# Fitting a nanobody to the helices of a DUF2470 protein

A phenylalanine stands out on the helical surface of the target, a DUF2470 domain-containing protein from an Actinomycetes bacterium. Its ring belongs to a patch of hydrophobic side chains bordered by charged and polar ones. The binder is a nanobody of 125 residues.

Target sequence: MSFDPEIVAGVCGYMNSNQAENNVFMVQWLGERREATSATMIGFDETGVDFSARVGDEETVVRLPWTHEISTRDEVREQLFVLLDRAMQVYEP

Starting nanobody: QVQLVESGGGSVQAGGSLRLSCAASGTTSDILAFGWFRQAPGKEREGVAALDKLQSKTYYADSVKGRFTVSLDNAKNTVYLQMNSLKPEDTALYYCAATNNVVLRPLAVSSYSYWGQGTQVTVSA

Predicted structure:
Amino acid sequence: MSFDPEIVAGVCGYMNSNQAENNVFMVQWLGERREATSATMIGFDETGVDFSARVGDEETVVRLPWTHEISTRDEVREQLFVLLDRAMQVYEP
Amino acid sequence: QVQLVESGGGSVQAGGSLRLSCAASGTTSDILAFGWFRQAPGKEREGVAALDKLQSKTYYADSVKGRFTVSLDNAKNTVYLQMNSLKPEDTALYYCAATNNVVLRPLAVSSYSYWGQGTQVTVSA
Repeated sequence: MSFDPEIVAGVCGYMNSNQAENNVFMVQWLGERREATSATMIGFDETGVDFSARVGDEETVVRLPWTHEISTRDEVREQLFVLLDRAMQVYEP
Repeated sequence: QVQLVESGGGSVQAGGSLRLSCAASGTTSDILAFGWFRQAPGKEREGVAALDKLQSKTYYADSVKGRFTVSLDNAKNTVYLQMNSLKPEDTALYYCAATNNVVLRPLAVSSYSYWGQGTQVTVSA
């Protein structure tokens, strides 16, 4: 089943307004765009999440996969924590 | 969005113990880390202890290792700082802090977005 569009809009809105630094971090370290200066969550589905990342003067879409197919809002939240944890594991200070 | 209220401060003689509490309210489900900071008169605010919920790790300043313990009661959204073997140099205003962001430097002030108003700890010789 696809997600309710209101759920997608709500989660993207929250992430973009309140966790923008986390968006950028995931794109930089999991999406291999270390030069990215911003990242907007533009949507997600049962298999992954999409960000629009700014690198220099360009925007590019970065897809990050979930670890498995998901169907609920709680699972999206859990998978975002998984992505953040994975980004922390690959991050080089 | 997140409010933090510290309690448990007070006066104690050197060698004594205190337990600080920090009650978190508001949108607390997204908090990724808590930190305890302190500021003595004339000094910069410094990190004392931190608890990274995302990685399930704790961090301590060298000056407090072995004496202080940070812990979290997730059901109560309350983080604690158990302070044992207190010394006069531990005298300070103690702050609780929290963030929704991943924490790369757990004891740095810049890592945290939400702050309490502080609770005073005074350790007499």

Every structure and binding outcome described here is computed rather than measured. Residues are numbered sequentially along each chain, not by an antibody scheme.

All three binding loops reach the target at the start. CDR1 meets target Y14, R77 and F81, CDR2 rests on target L84, D85 and M88, and CDR3 stretches from target E21 and N22 to F25, L84, M88 and Y91. Each variant is built on the best design so far and compared with it.

## 1. N101T and S113A

N101T with S113A: essentially no change in predicted binding. In CDR3, N101 hydrogen-bonds to target E21 and lies against it. Threonine gives up the bond but touches both E21 and N22, suggesting that this bond is dispensable. Binder position 113 has no lasting contact as either serine or alanine. Neither swap is kept.

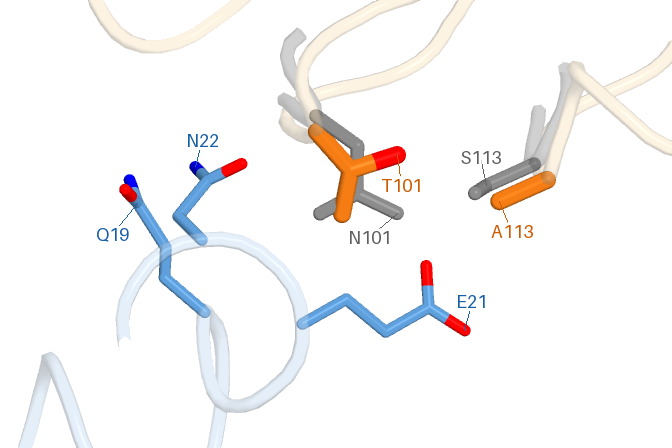
The N101T and S113A variant near target Q19, E21 and N22, with the old side chain in gray, the new in orange and target residues in blue. Dashes in these pictures mark polar contacts in a single prediction; the description keeps to bonds found in a majority of the models.

## 2. S29D and D30E

The predicted effect of S29D with D30E is detrimental. In CDR1, the backbone of S29 hydrogen-bonds to target R77, while D30 forms a salt bridge with R77 and a hydrogen bond with target Y14. More negative charge might seem to suit an arginine, but the variant cannot be placed reliably, so its contacts offer no explanation.

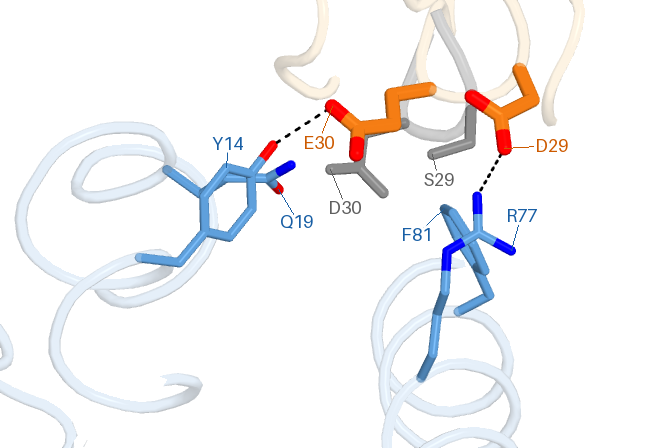
S29D and D30E beside target Y14, Q19, R77 and F81.

## 3. V102Y and V103M

Predicted affinity with V102Y and V103M is severely compromised. V102 in CDR3 nestles among target F25, L84 and M88, its backbone bonded to N22, whereas binder V103 only grazes M88. No dependable binding geometry emerges for the variant. Tyrosine may be too large for the valine's space, though the methionine could contribute.

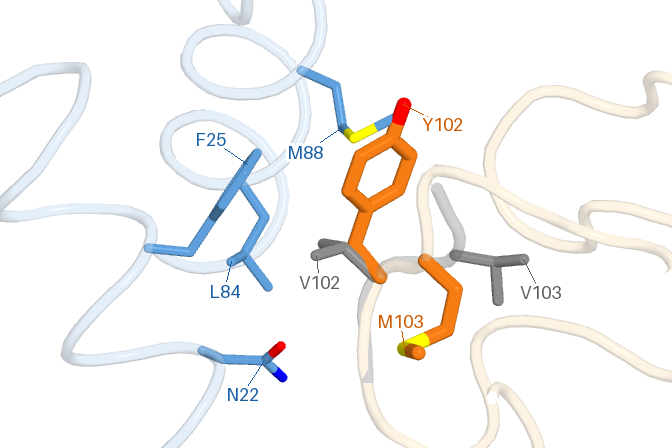
V102Y and V103M laid onto the earlier design's pose, with target N22, F25, L84 and M88.

## 4. L54E

With L54E, predicted binding goes down sharply. L54 in CDR2 lies against target L84 and D85, and this swap alone leaves the nanobody's placement uncertain. Glutamate would replace a hydrophobic contact with a negative charge beside the target's aspartate, so repulsion and the cost of shedding water are likely causes.

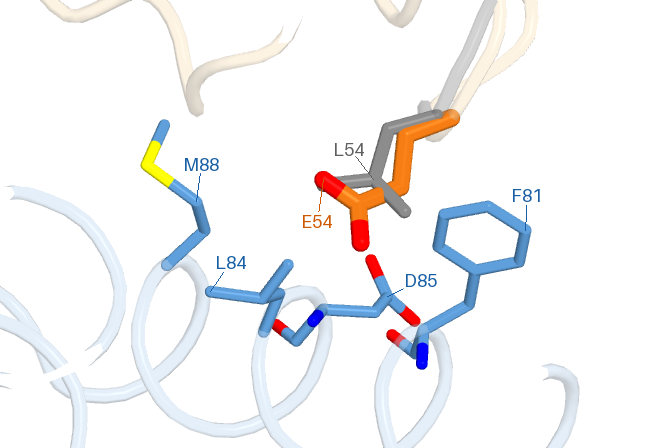
L54E superimposed on the earlier design's pose, with target F81, L84, D85 and M88.

## 5. N100P and V103W

With N100P and V103W in place, the binder is predicted to fall far short of the best design so far. The backbone of binder N100 hydrogen-bonds to target N22, and the variant has no trustworthy pose for comparison. Proline restricts the backbone and removes its amide hydrogen, while tryptophan adds considerable bulk. Either could distort CDR3.

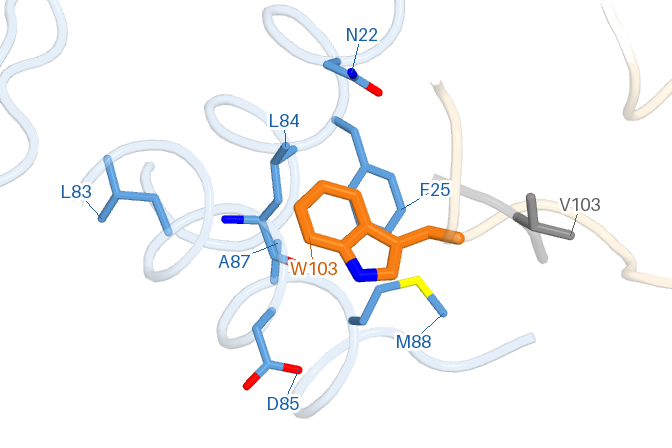
V103W laid onto the earlier design's pose, near target N22, F25, L84 and M88.

## 6. D30Y and L54R

D30Y with L54R: a much worse predicted binder. The swaps remove both the acid that pairs with target R77 and the leucine resting on target L84 and D85, and the complex is no longer modelled with confidence. As with L54E, a charge at binder position 54 may be the trouble, but this variant cannot separate the two swaps.

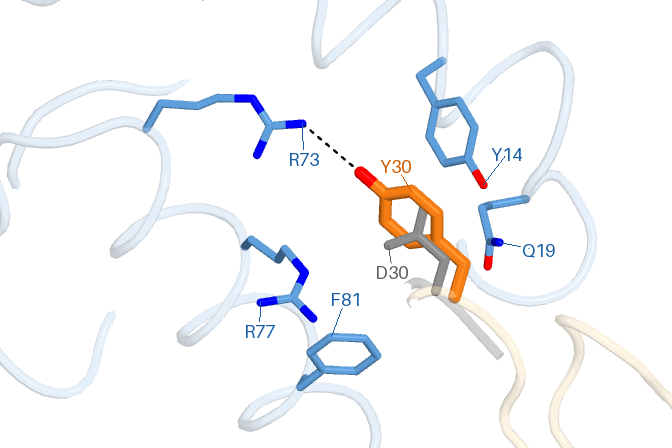
D30Y among target Y14, Q19, R73, R77 and F81.

## 7. D30L and N101T

The computed effect of D30L with N101T is strongly detrimental, and no reliable pose results. N101T is tolerated in variant 1, so suspicion falls on D30L. Leucine gives up the aspartate's polar bonds to target Y14 and R77, perhaps without offering a shape that fits them in return.

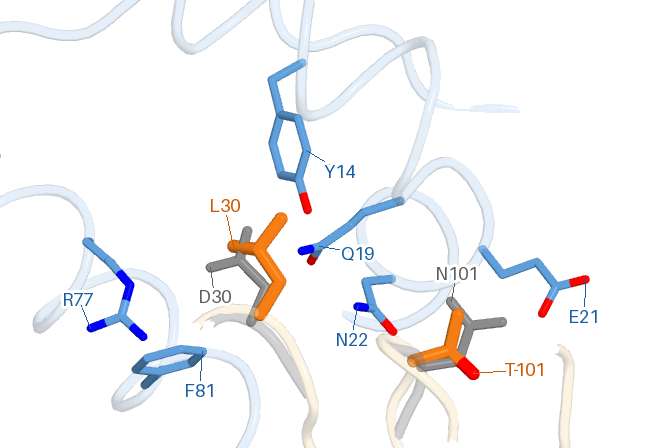
D30L and N101T overlaid on the earlier design's pose, with target Y14, E21, N22 and R77.

## 8. D52R and N100Q

Predicted affinity with D52R and N100Q is greatly improved. D52 in CDR2 has no stable target contact, but arginine reaches across target M88 and forms a salt bridge with E92. Binder K57 and Y59 also engage E92. In CDR3, Q100 keeps the backbone hydrogen bond to target N22.

Some packing is lost, as binder L54 leaves target L84 and binder V102 leaves L84 and M88. Reversing the charge near the target's glutamate plausibly outweighs this, although neither swap is tested alone. Both are carried forward.

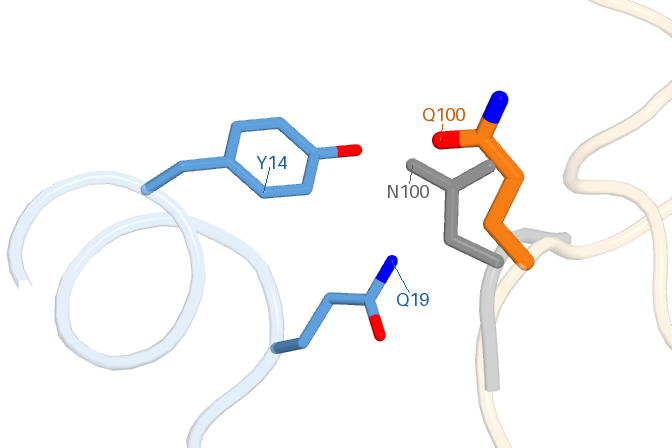
N100Q beside target Y14 and Q19.

## 9. Q55R

With Q55R, predicted binding goes up. At this stage, Q55 in CDR2 hydrogen-bonds to target D85 and touches M88. Arginine lies along D85, M88 and Q89, making both a salt bridge and a backbone hydrogen bond with D85. Its length and positive tip appear well matched to this acidic helix.

Nearby, binder K53 gains contact with target F81, and binder L54 with L84 and M88, while binder S29 loses its hydrogen bonds to R77. Q55R joins the best design so far.

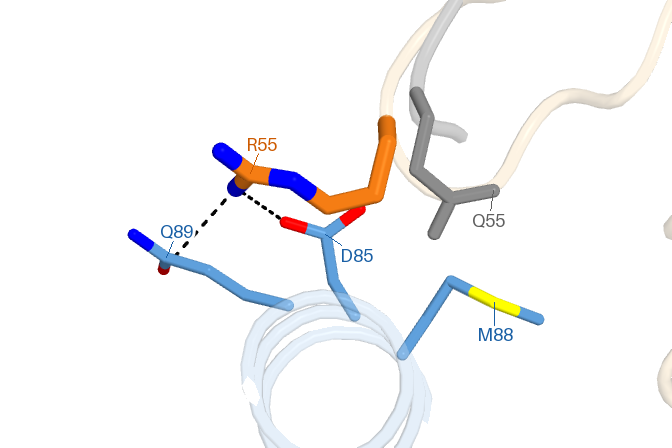
Q55R with target D85, M88 and Q89.

## 10. S29Y and K53G

Carrying S29Y and K53G, the binder is expected to underperform the best design so far by a wide margin. Tyrosine leans on target R77, which the serine now only brushes, but glycine nearly abandons the lysine's contact with target F81. Binder R55 also stops packing against D85. A more flexible, less well seated CDR2 is one possible reading.

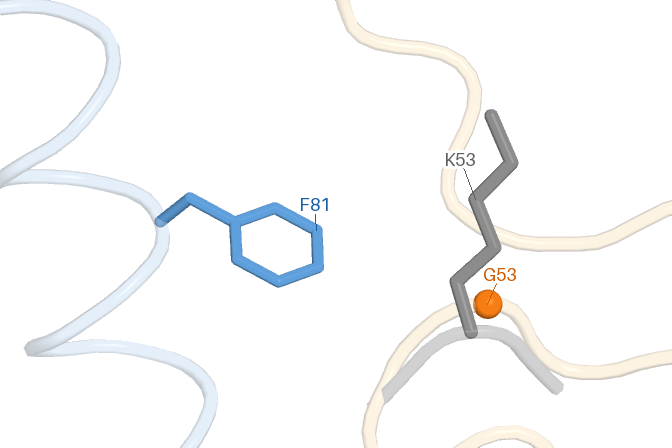
K53G next to target F81.

## 11. N101F and L104V

N101F with L104V: a far weaker binder in the prediction, with no convincing placement. Before the swaps, binder N101 hydrogen-bonds to target E21, and binder L104 contacts target F25 and Y91. Phenylalanine brings a large nonpolar ring to a polar edge, and the shorter valine may not reach the target's aromatics. Either could account for the loss.

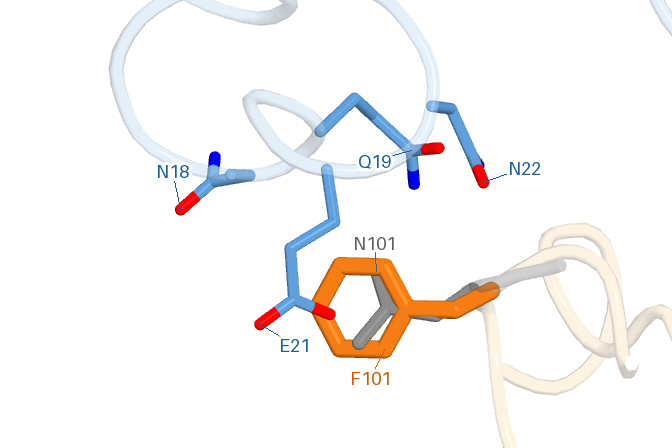
N101F near target N18, Q19, E21 and N22.

## 12. R55Y and V102T

The modelled effect of R55Y with V102T is very unfavorable, and the variant's pose is uncertain. Tyrosine cannot reproduce the arginine's salt bridge to target D85. Threonine is shaped like valine but would put a hydroxyl near target F25. Both are plausible liabilities.

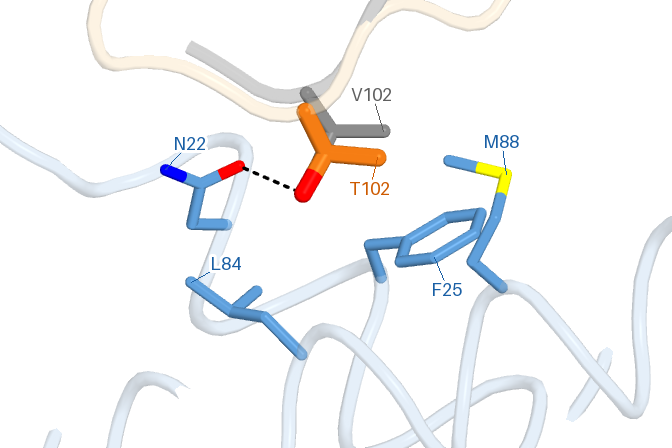
V102T among target N22, F25, L84 and M88.

## 13. D30Y and T58L

Computed affinity with D30Y and T58L is improved. Binder position 30 trades its hydrogen bond to target Y14 and salt bridge to R77 for packing against both, as a flat ring can do with an aromatic or an arginine. Binder S29 now rests on R77, and binder Q100 hydrogen-bonds to Y14. Meanwhile, binder K57 loses its salt bridge to target E92, and binder L104 leaves F25.

Position 58 in CDR2 has no persistent contact before or after, making Y30 the likelier contributor, though an indirect effect of L58 is possible. The result also points to L54R as the problem in variant 6. Both new swaps are kept.

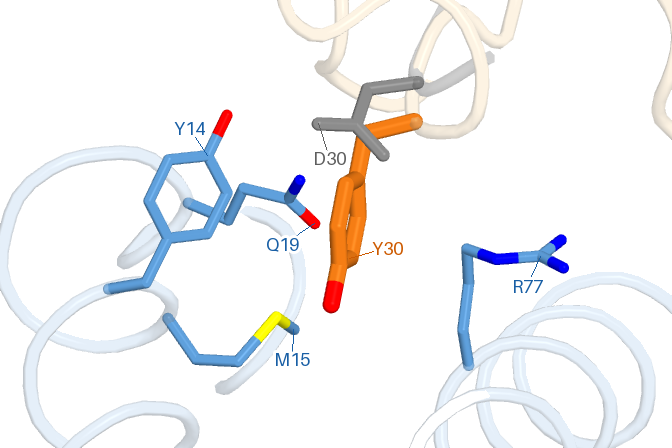
D30Y with target Y14, M15, Q19 and R77.

## 14. N101P

With N101P, expected binding goes down. Binder N101 by now only skims target N18, Q19, E21 and N22. Proline settles against E21, and binder Y30 gains contact with Q19, but binder R55 loses its packing on D85. Stiffening CDR3 may shift the fit elsewhere, so new local contacts need not mean a gain overall.

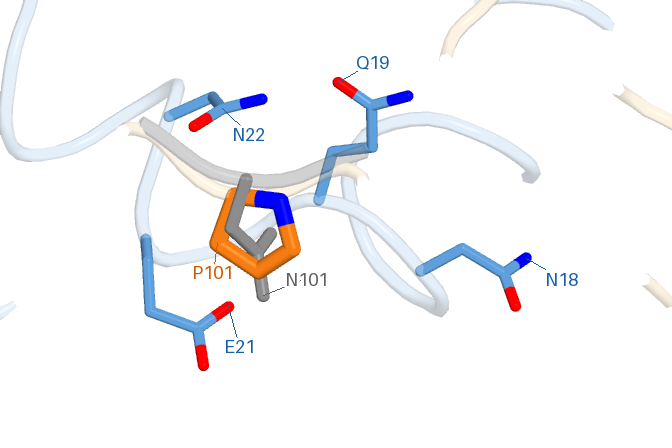
N101P beside target N18, Q19, E21 and N22.

## 15. K53R

With K53R in place, the binder is predicted to roughly match the best design so far. Lysine and arginine both lie against target F81, suggesting that either long, positively charged side chain serves at this CDR2 position. The lysine stays.

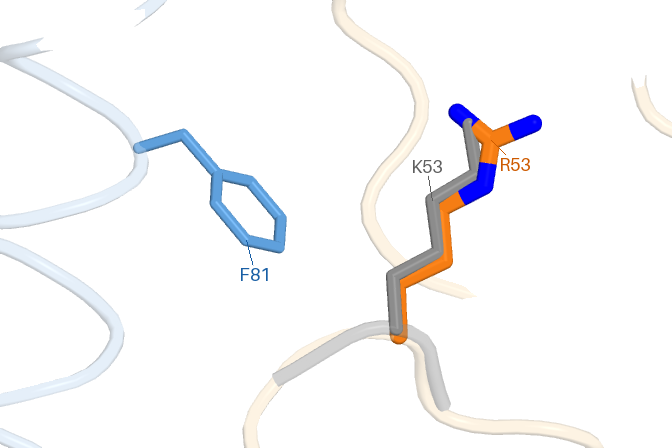
K53R next to target F81.

## 16. R55G and N101W

R55G with N101W: a much poorer predicted binder, whose position on the target is unresolved. Glycine removes the side chain that spans target D85, M88 and Q89, while tryptophan brings a bulky ring to the polar stretch from target N18 to N22. The loss cannot be divided between them.

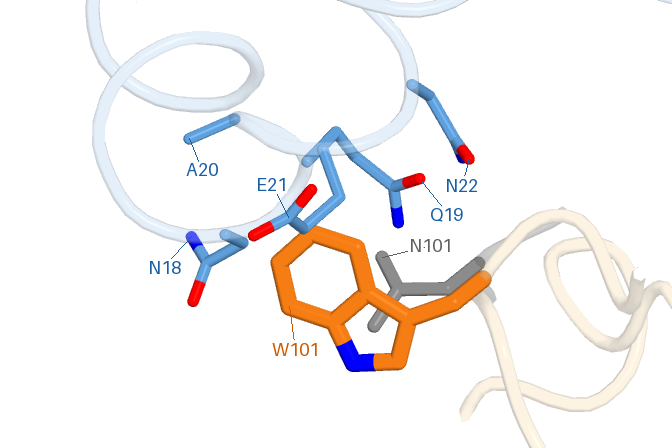
N101W near target N18, Q19, A20, E21 and N22.

## 17. S29L and L54M

The predicted effect of S29L with L54M is strongly detrimental. Yet binder L29 still touches target R77, and binder M54 meets the same F81, L84, D85 and M88 as the leucine it replaces. Only the packing of binder R55 on target D85 disappears, so the contacts do little to explain so large a drop.

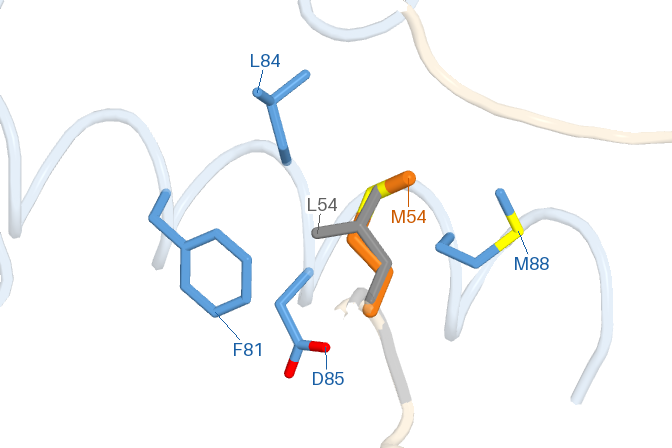
L54M among target F81, L84, D85 and M88.

## 18. K53N and L54M

Modelled affinity with K53N and L54M is badly compromised. The shorter asparagine loses target F81, and methionine keeps F81 and D85 but leaves L84 and M88. Binder R55 loses its backbone bond to D85, and CDR1 loses packing from S29 to target R77 and from Y30 to target Y14.

New contacts from binder Y59, V102 and L104, to target E92, M88 and F25 respectively, do not compensate. Both variants containing L54M fare poorly, hinting that leucine's branched shape matters, although each carries another swap.

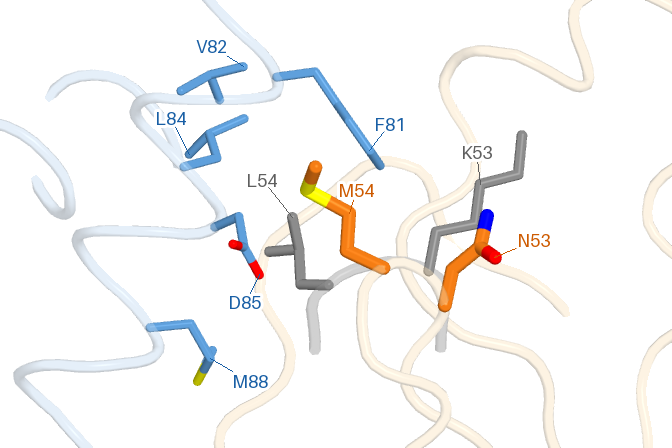
K53N and L54M with target F81, V82, L84, D85 and M88.

## 19. T27S and R52K

With T27S and R52K, predicted binding falls steeply, and no credible pose remains. T27 in CDR1 hardly reaches target Y14, whereas binder R52 lies on target M88 and pairs with E92. That makes R52K the stronger suspect: lysine keeps the charge but lacks arginine's reach and broad, flat tip. Neither swap is kept.

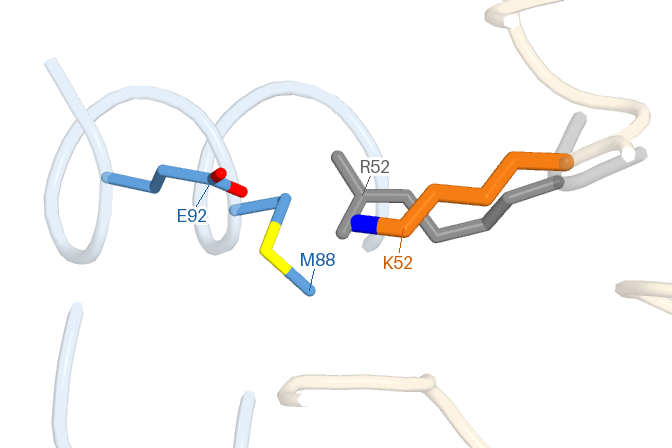
R52K beside target M88 and E92.

## What this target wants from a binder

The best design overall is variant 13, which carries D30Y, D52R, Q55R, T58L and N100Q. Its interface is modelled with confidence, and it is predicted to bind far better than the starting nanobody.

Final nanobody: QVQLVESGGGSVQAGGSLRLSCAASGTTSYILAFGWFRQAPGKEREGVAALRKLRSKLYYADSVKGRFTVSLDNAKNTVYLQMNSLKPEDTALYYCAATQNVVLRPLAVSSYSYWGQGTQVTVSA

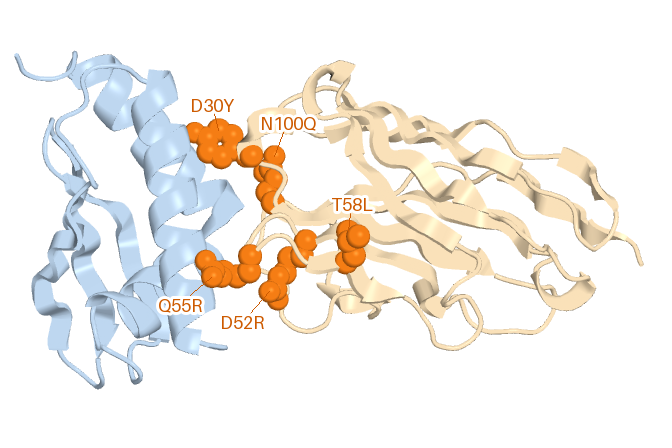
The whole final complex, with the target in pale blue, the binder in pale orange and side chains that differ from the start as orange spheres.

The predictions favor a CDR2 that surrounds a hydrophobic center with long, positive side chains. Arginines at binder positions 52 and 55 pair with target E92 and D85, and both cover M88. Between them, leucine at 54 fits against target F81, L84, D85 and M88, while lysine or arginine at 53 lies on F81. Of the retained swaps, only Q55R shows its predicted benefit in isolation.

In CDR1, the favored arrangement places Y30 against target Y14 and R77, supported by binder S29 on R77 and binder L32 on F81. In CDR3, it keeps backbone hydrogen bonds from Q100 and V102 to target N22, and a further bond from Q100 to target Y14. The aliphatic side chains of binder V102 and L104 meet target F25 and Y91.

The predictions argue most directly against an acid at binder position 54 and proline at 101. With less certainty, because the swaps come in pairs, they also discourage arginine or methionine at 54, shortening 53, replacing the arginine at 52 or 55, and crowding positions 101 to 103 with large aromatic rings.